Target, a DUF5615 domain-containing protein from Nostocales: MSERIRFHLDENVDPAIALGLRRYGIDVTTTNDVKLRTKSDEVQLAFIQETQRVLFTQDTDFLIIASSRLDHPGITYCRKGTRSIGEIIQTLVLIYEVMTPEEMVGHVEFL

Starting minibinder, 75 residues: MTKKEKFEKLIELGKNMDPNNPEDIEKFKELLREALKGVKSLDPKQVDKVVDFFVEDMDPSDPRVEEVLKGVLKV

Computed backbone of the complex, before any changes:
Amino acid sequence: MSERIRFHLDENVDPAIALGLRRYGIDVTTTNDVKLRTKSDEVQLAFIQETQRVLFTQDTDFLIIASSRLDHPGITYCRKGTRSIGEIIQTLVLIYEVMTPEEMVGHVEFL
Amino acid sequence: MTKKEKFEKLIELGKNMDPNNPEDIEKFKELLREALKGVKSLDPKQVDKVVDFFVEDMDPSDPRVEEVLKGVLKV
């Protein structure tokens, strides 16, 4: 139970966010990094579930699908156009600092 | 009223909403805030953001509201 949050970023998320999180020493994958771009939502969700990564998405449709499992590893959501890249990085770092992976299970955090 | 009863009323309000009637929107928002206060893991800032999500990012009449709302309310 001493594990730290690991993130997965949805395919349309600005890559600068992954870079910023990695500079803080956070384990981050993106859909492009794992070659899941163009794969079905189910394949992407299976990856997230198998790797136990907290999803970051700005896509309402993907949030709805990902949240359908009661035991999803956690979801963070930010409406497009409401926060700068720097603000998103800062908030995700804060979540990383104050939340455990166990606390994120089944939880949706709205930025 | 129990959390489950509030959930069922929210679904009904969303389905019957007149999108041009701000009173319908406000009734939905008020009941949603009340239901979310019963969720221990949500602080006041999260309550406001959840309300905005269902009203602005989704549409209360969207048939997918029930599934997302069930997860958020833990019903």

The site combined a largely hydrophobic target patch (Thr60, Leu63, Ile64, Tyr77 and Phe110), a strand running from His107 to Phe110, and the basic loop residues Arg79 and Arg83. The binder met it mainly with helices 3 and 4. All structures and binding outcomes here were computed, and none was tested by experiment.

## Candidate 1: F53D

F53D made the binder less likely to bind, by the model. In helix 3, Phe53 had rested against the target's Thr60, Leu63, Tyr77 and Phe110. The mutant could not be placed reliably, probably because a small charged group was a poor substitute for a ring in that hydrophobic patch.

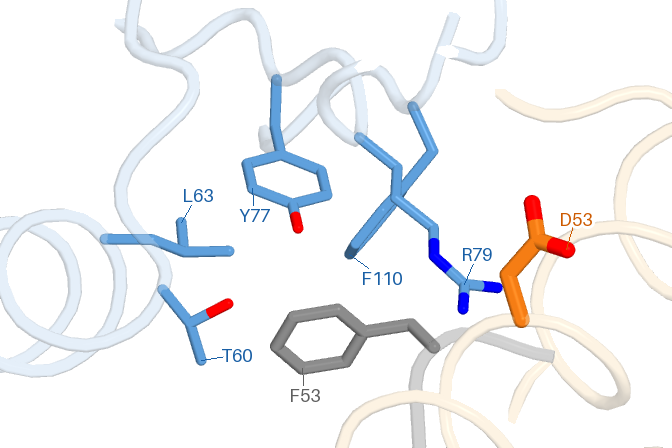
F53D overlaid on the earlier pose, with the old side chain gray, the new one orange and target Thr60, Leu63, Tyr77, Arg79 and Phe110 blue. The close-ups each come from a single predicted structure, whose polar contacts are dashed; only those that persist from model to model count as bonds in the text.

## Candidate 2: D57L

The model rated D57L far less likely to bind. Asp57, in helix 3, had formed a salt bridge with target Arg79 and a hydrogen bond with target Tyr77. Leucine can make neither, which may explain why no dependable pose emerged.

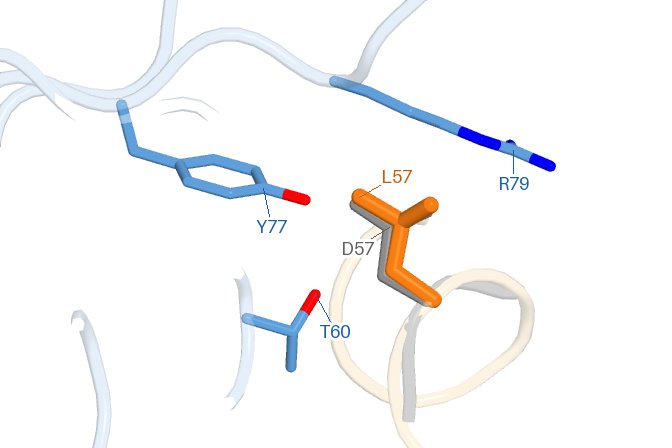
D57L overlaid on the earlier pose, beside target Thr60, Tyr77 and Arg79.

## Candidate 3: D57P

With D57P, predicted binding also became far less likely, and the binder's placement was uncertain. Proline removed the same carboxylate and may also have distorted helix 3. The starting design remained the current lead.

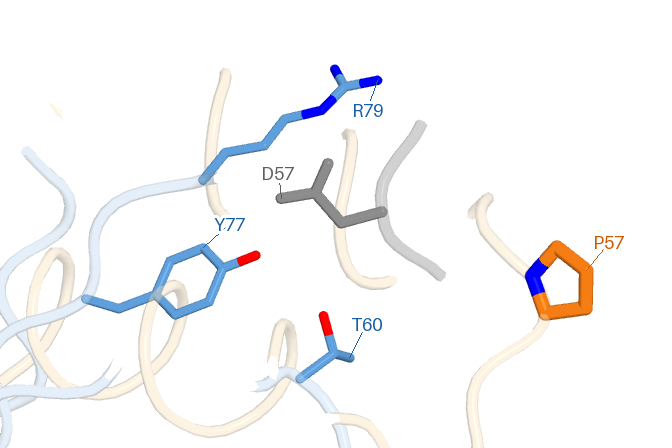
D57P superimposed on the earlier pose, with target Thr60, Tyr77 and Arg79.

## Candidate 4: K49N

K49N was far more likely to bind, by the model, and became the current lead. Lys49 in helix 3 had touched target Phe110 and Leu111, but its positive charge lay near target Arg83. Asn49 instead hydrogen-bonded to the target's Leu111 backbone and lay against its Arg79 and Thr82. Relief of repulsion and the new bond plausibly helped, though the pose also shifted: binder Lys45 now sat near Arg83, and binder Asp57 left target Tyr77.

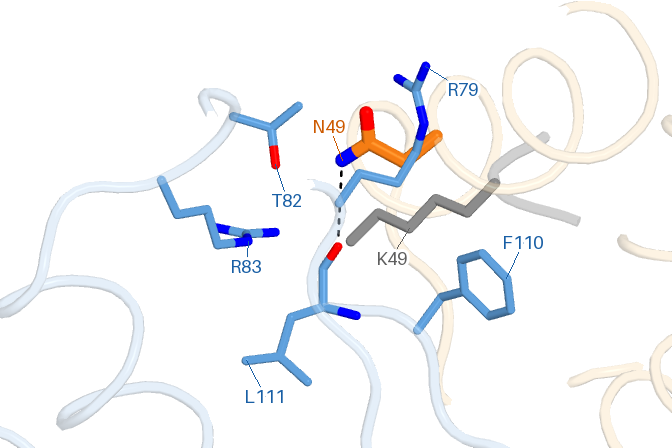
K49N among target Arg79, Thr82, Arg83, Phe110 and Leu111.

## Candidate 5: V72W

Added to the K49N lead, V72W sharply lowered the modeled likelihood of binding. Val72 in helix 4 had fitted against target Val108 and Phe110. Tryptophan kept only the Phe110 contact and the binder moved, suggesting that the ring was too bulky for this spot.

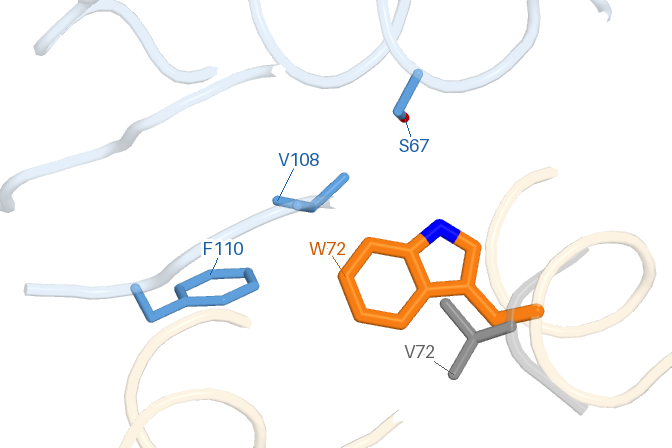
V72W near target Ser67, Val108 and Phe110, with the old binder laid onto the new pose.

## Candidate 6: G71S

G71S came out less likely to bind in the model. Gly71 in helix 4 had made a backbone-to-backbone hydrogen bond with target Val108. Serine kept it, bonded to the target's Gly106 backbone and touched its His107 and Val108. These added contacts did not explain the decline.

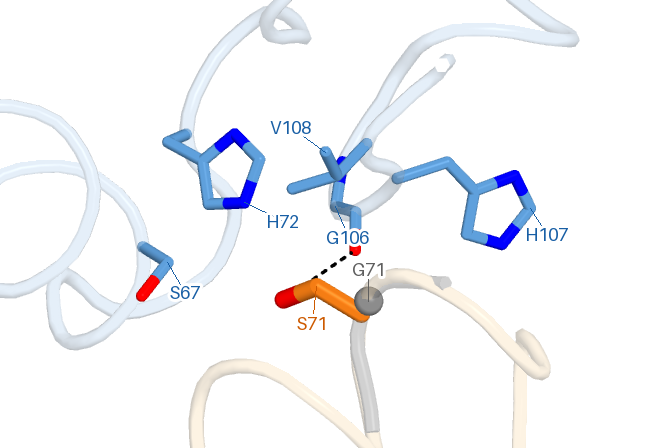
G71S with target Ser67, His72, Gly106, His107 and Val108.

## Candidate 7: V68Q

Binding was predicted to be far less likely after V68Q. Val68 in helix 4 had nestled against target Leu63 and Ile64, whereas the mutant had no reliable pose. A longer, polar side chain probably suited those aliphatic neighbors poorly.

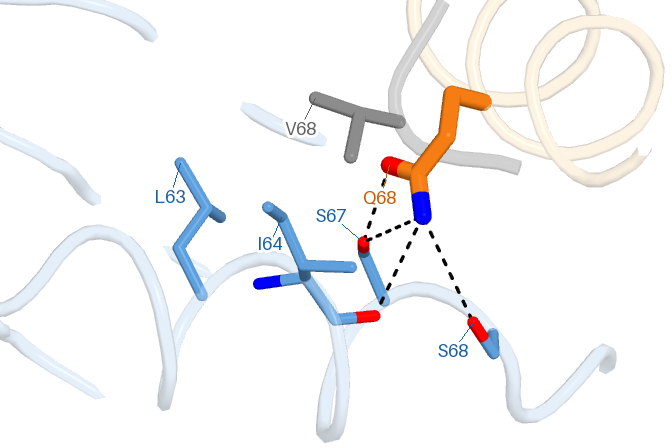
V68Q beside target Leu63, Ile64, Ser67 and Ser68.

## Candidate 8: V50A

V50A left the binder about as likely to bind, by the model, and was not kept. Alanine in helix 3 still reached target Phe110, as valine had. Binder Leu42 gained contacts with target Leu94, Ile95 and Val98, perhaps offsetting the smaller side chain and contacts lost at target Arg79 and Thr82.

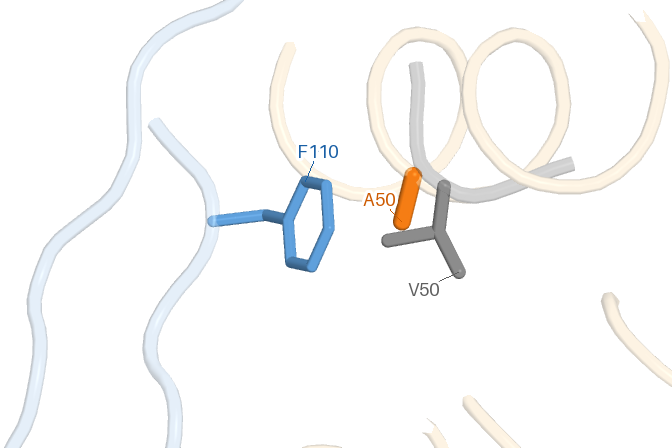
V50A next to target Phe110.

## Candidate 9: R64K

R64K made little difference to the predicted chance of binding. In helix 4, lysine leaned on target Ile64 just as arginine had. The starting design's salt bridge from binder Arg64 to target Asp61 was already absent in the current lead, so arginine apparently had little special to offer.

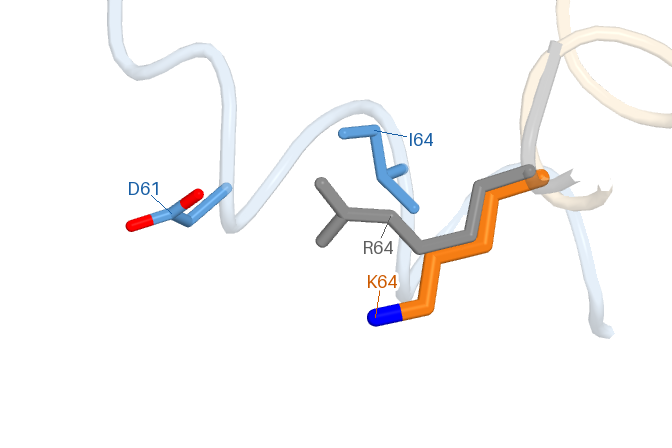
R64K with target Asp61 and Ile64.

## Candidate 10: R64L

The model judged R64L about as likely to bind as the current lead. Leucine also preserved the contact with target Ile64, suggesting that positive charge was dispensable here. The binder's Arg64 was retained.

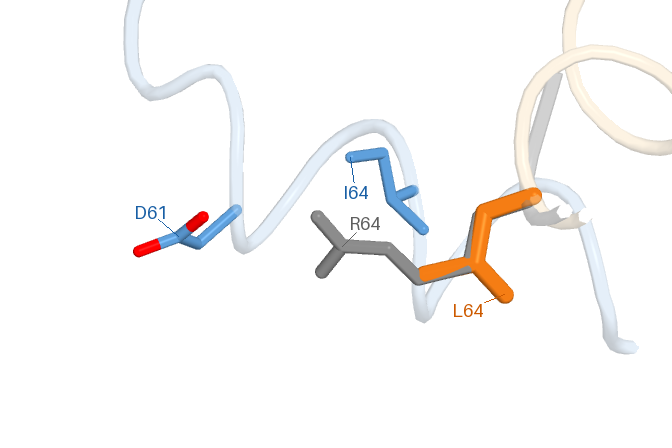
R64L alongside target Asp61 and Ile64.

## Candidate 11: F53Y

With F53Y, the modeled likelihood of binding was essentially unchanged, and Phe53 stayed. Tyrosine covered the same target residues: Thr60, Leu63, Tyr77 and Phe110. Taken with F53D, this suggested that the patch wanted a ring and could tolerate an added hydroxyl.

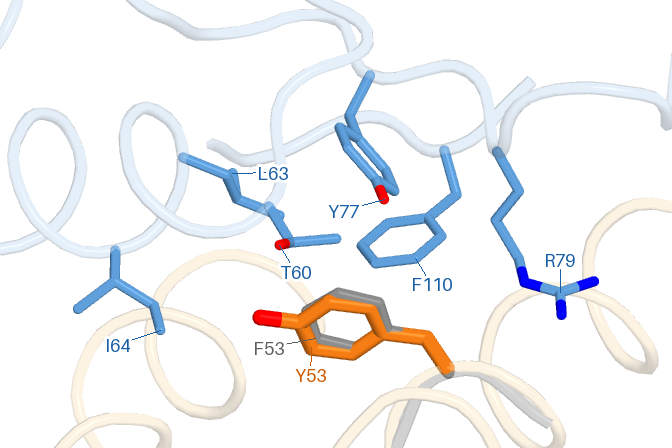
F53Y among target Thr60, Leu63, Ile64, Tyr77, Arg79 and Phe110.

## Candidate 12: Q46N

Q46N made binding more likely, by the model, so Q46N/K49N became the current lead. Gln46 in helix 3 had hydrogen-bonded to the target's Phe110 backbone and touched its Leu111. The shorter asparagine bonded to the backbones of both, a plausible source of the gain. Binder Asn49 and Phe53 also gained interactions with target Arg79, but each of those had appeared in candidates that brought no improvement.

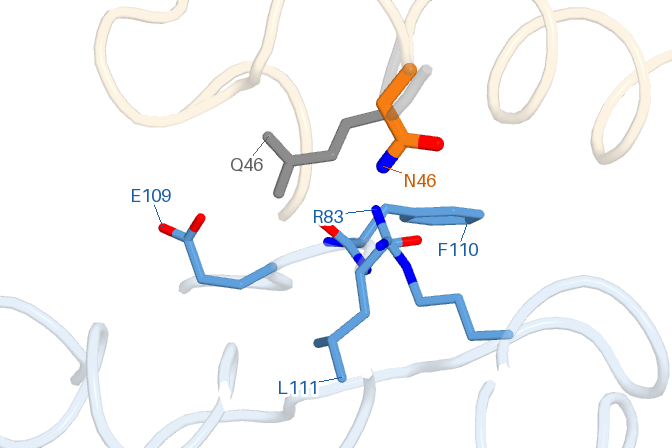
Q46N near target Arg83, Glu109, Phe110 and Leu111.

## Candidate 13: G71S

Tried on Q46N/K49N, G71S was far less likely to bind according to the model. Binder Gly71 had still held its backbone bond to target Val108, and this time the serine mutant could not be placed with confidence. Both serine results hinted that this close approach to the strand favored having no side chain.

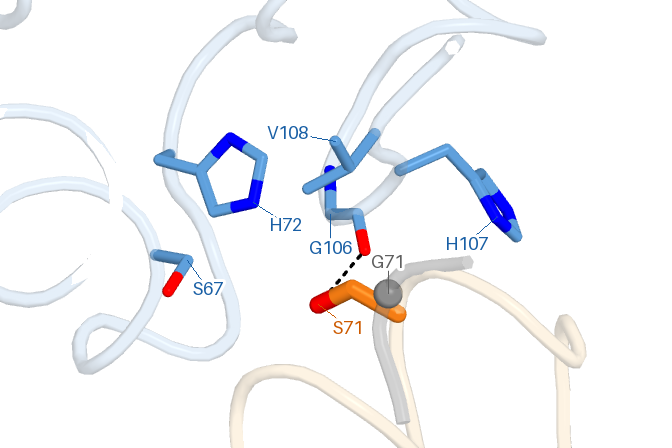
G71S beside target Ser67, His72, Gly106, His107 and Val108.

## Candidate 14: K74T

K74T lowered the predicted likelihood of binding. Lys74, in the binder's terminal loop, had lain against target His107 and formed a salt bridge with target Glu109. Threonine hydrogen-bonded to His107 but could not pair charges, and binder Ser41 also lost its bond to Glu109. These and other losses apparently outweighed a new salt bridge from binder Asp43 to target Arg83.

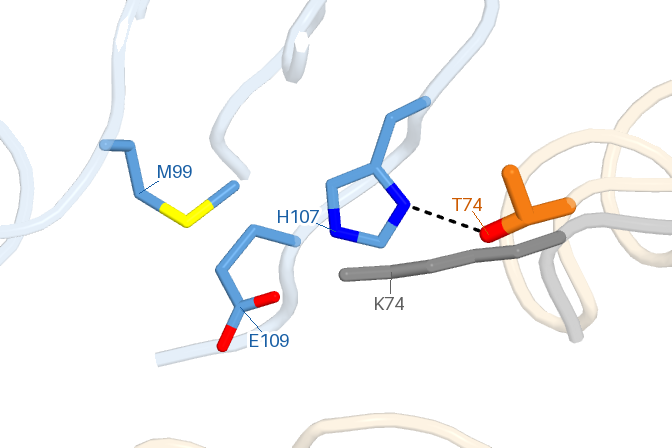
K74T with target Met99, His107 and Glu109.

## Candidate 15: V50A

On Q46N/K49N, V50A left the design far less likely to bind, by the model. Alanine still touched target Phe110, but the pose shifted, breaking the hydrogen bonds from binder Asn46 to target Leu111 and from binder Asn49 to target Arg79. The same mutation had been neutral before Q46N, so valine's bulk may have steadied the arrangement that Asn46 needed.

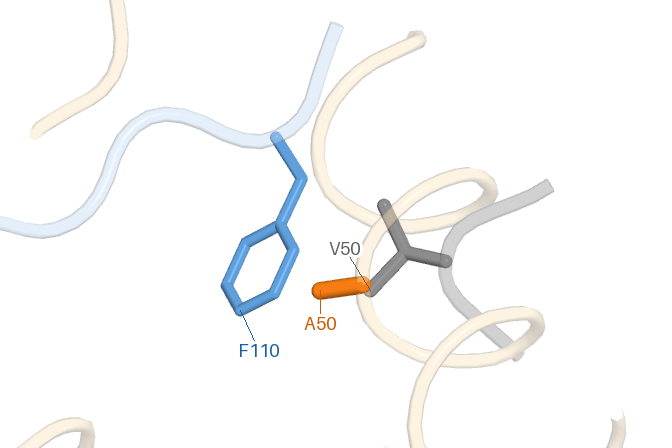
V50A alongside target Phe110.

## Candidate 16: S41G

The model found S41G less likely to bind. Ser41, in a binder loop, had hydrogen-bonded to target Glu109, while glycine made no lasting contact. Losing the hydroxyl, and perhaps loosening the loop, seemed to cost more than a new bond from binder Asn46 to target Arg83 returned.

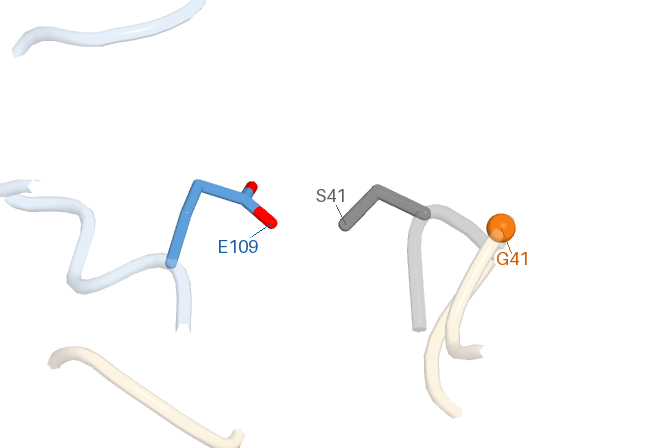
S41G next to target Glu109.

## Final design and lessons

The best design was Q46N/K49N, predicted to be far more likely to bind than the start, with a confidently modeled interface: MTKKEKFEKLIELGKNMDPNNPEDIEKFKELLREALKGVKSLDPKNVDNVVDFFVEDMDPSDPRVEEVLKGVLKV

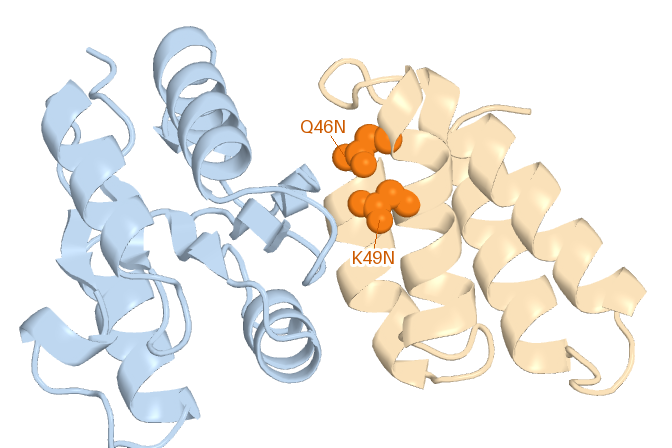
The final complex, with the target pale blue, the binder pale orange and the Q46N/K49N side chains as orange spheres.

The predictions favored a hydrophobic center. That meant an aromatic ring at binder position 53 over target Thr60, Leu63, Tyr77 and Phe110, supported by valines at 50, 68 and 72. Binder position 64 was permissive, with arginine, lysine and leucine serving about equally against target Ile64.

Around that center, they favored well-matched polar groups: asparagine at binder position 46 for the target's Phe110 and Leu111 backbone, and asparagine at 49 and aspartate at 57 for its Arg79. Along the target strand, binder Ser41 and Lys74 held Glu109, while binder Gly71 bonded to the Val108 backbone.

By the model, the things to avoid in the binder were a positive charge at 49 near target Arg83, an acid at 53, a polar side chain at 68, added bulk at 71 or 72, and removal of the polar partners at 41, 57 and 74. Trimming Val50 was tolerated in one lead and costly in the next, so a neutral mutation needed rechecking once a neighbor had changed.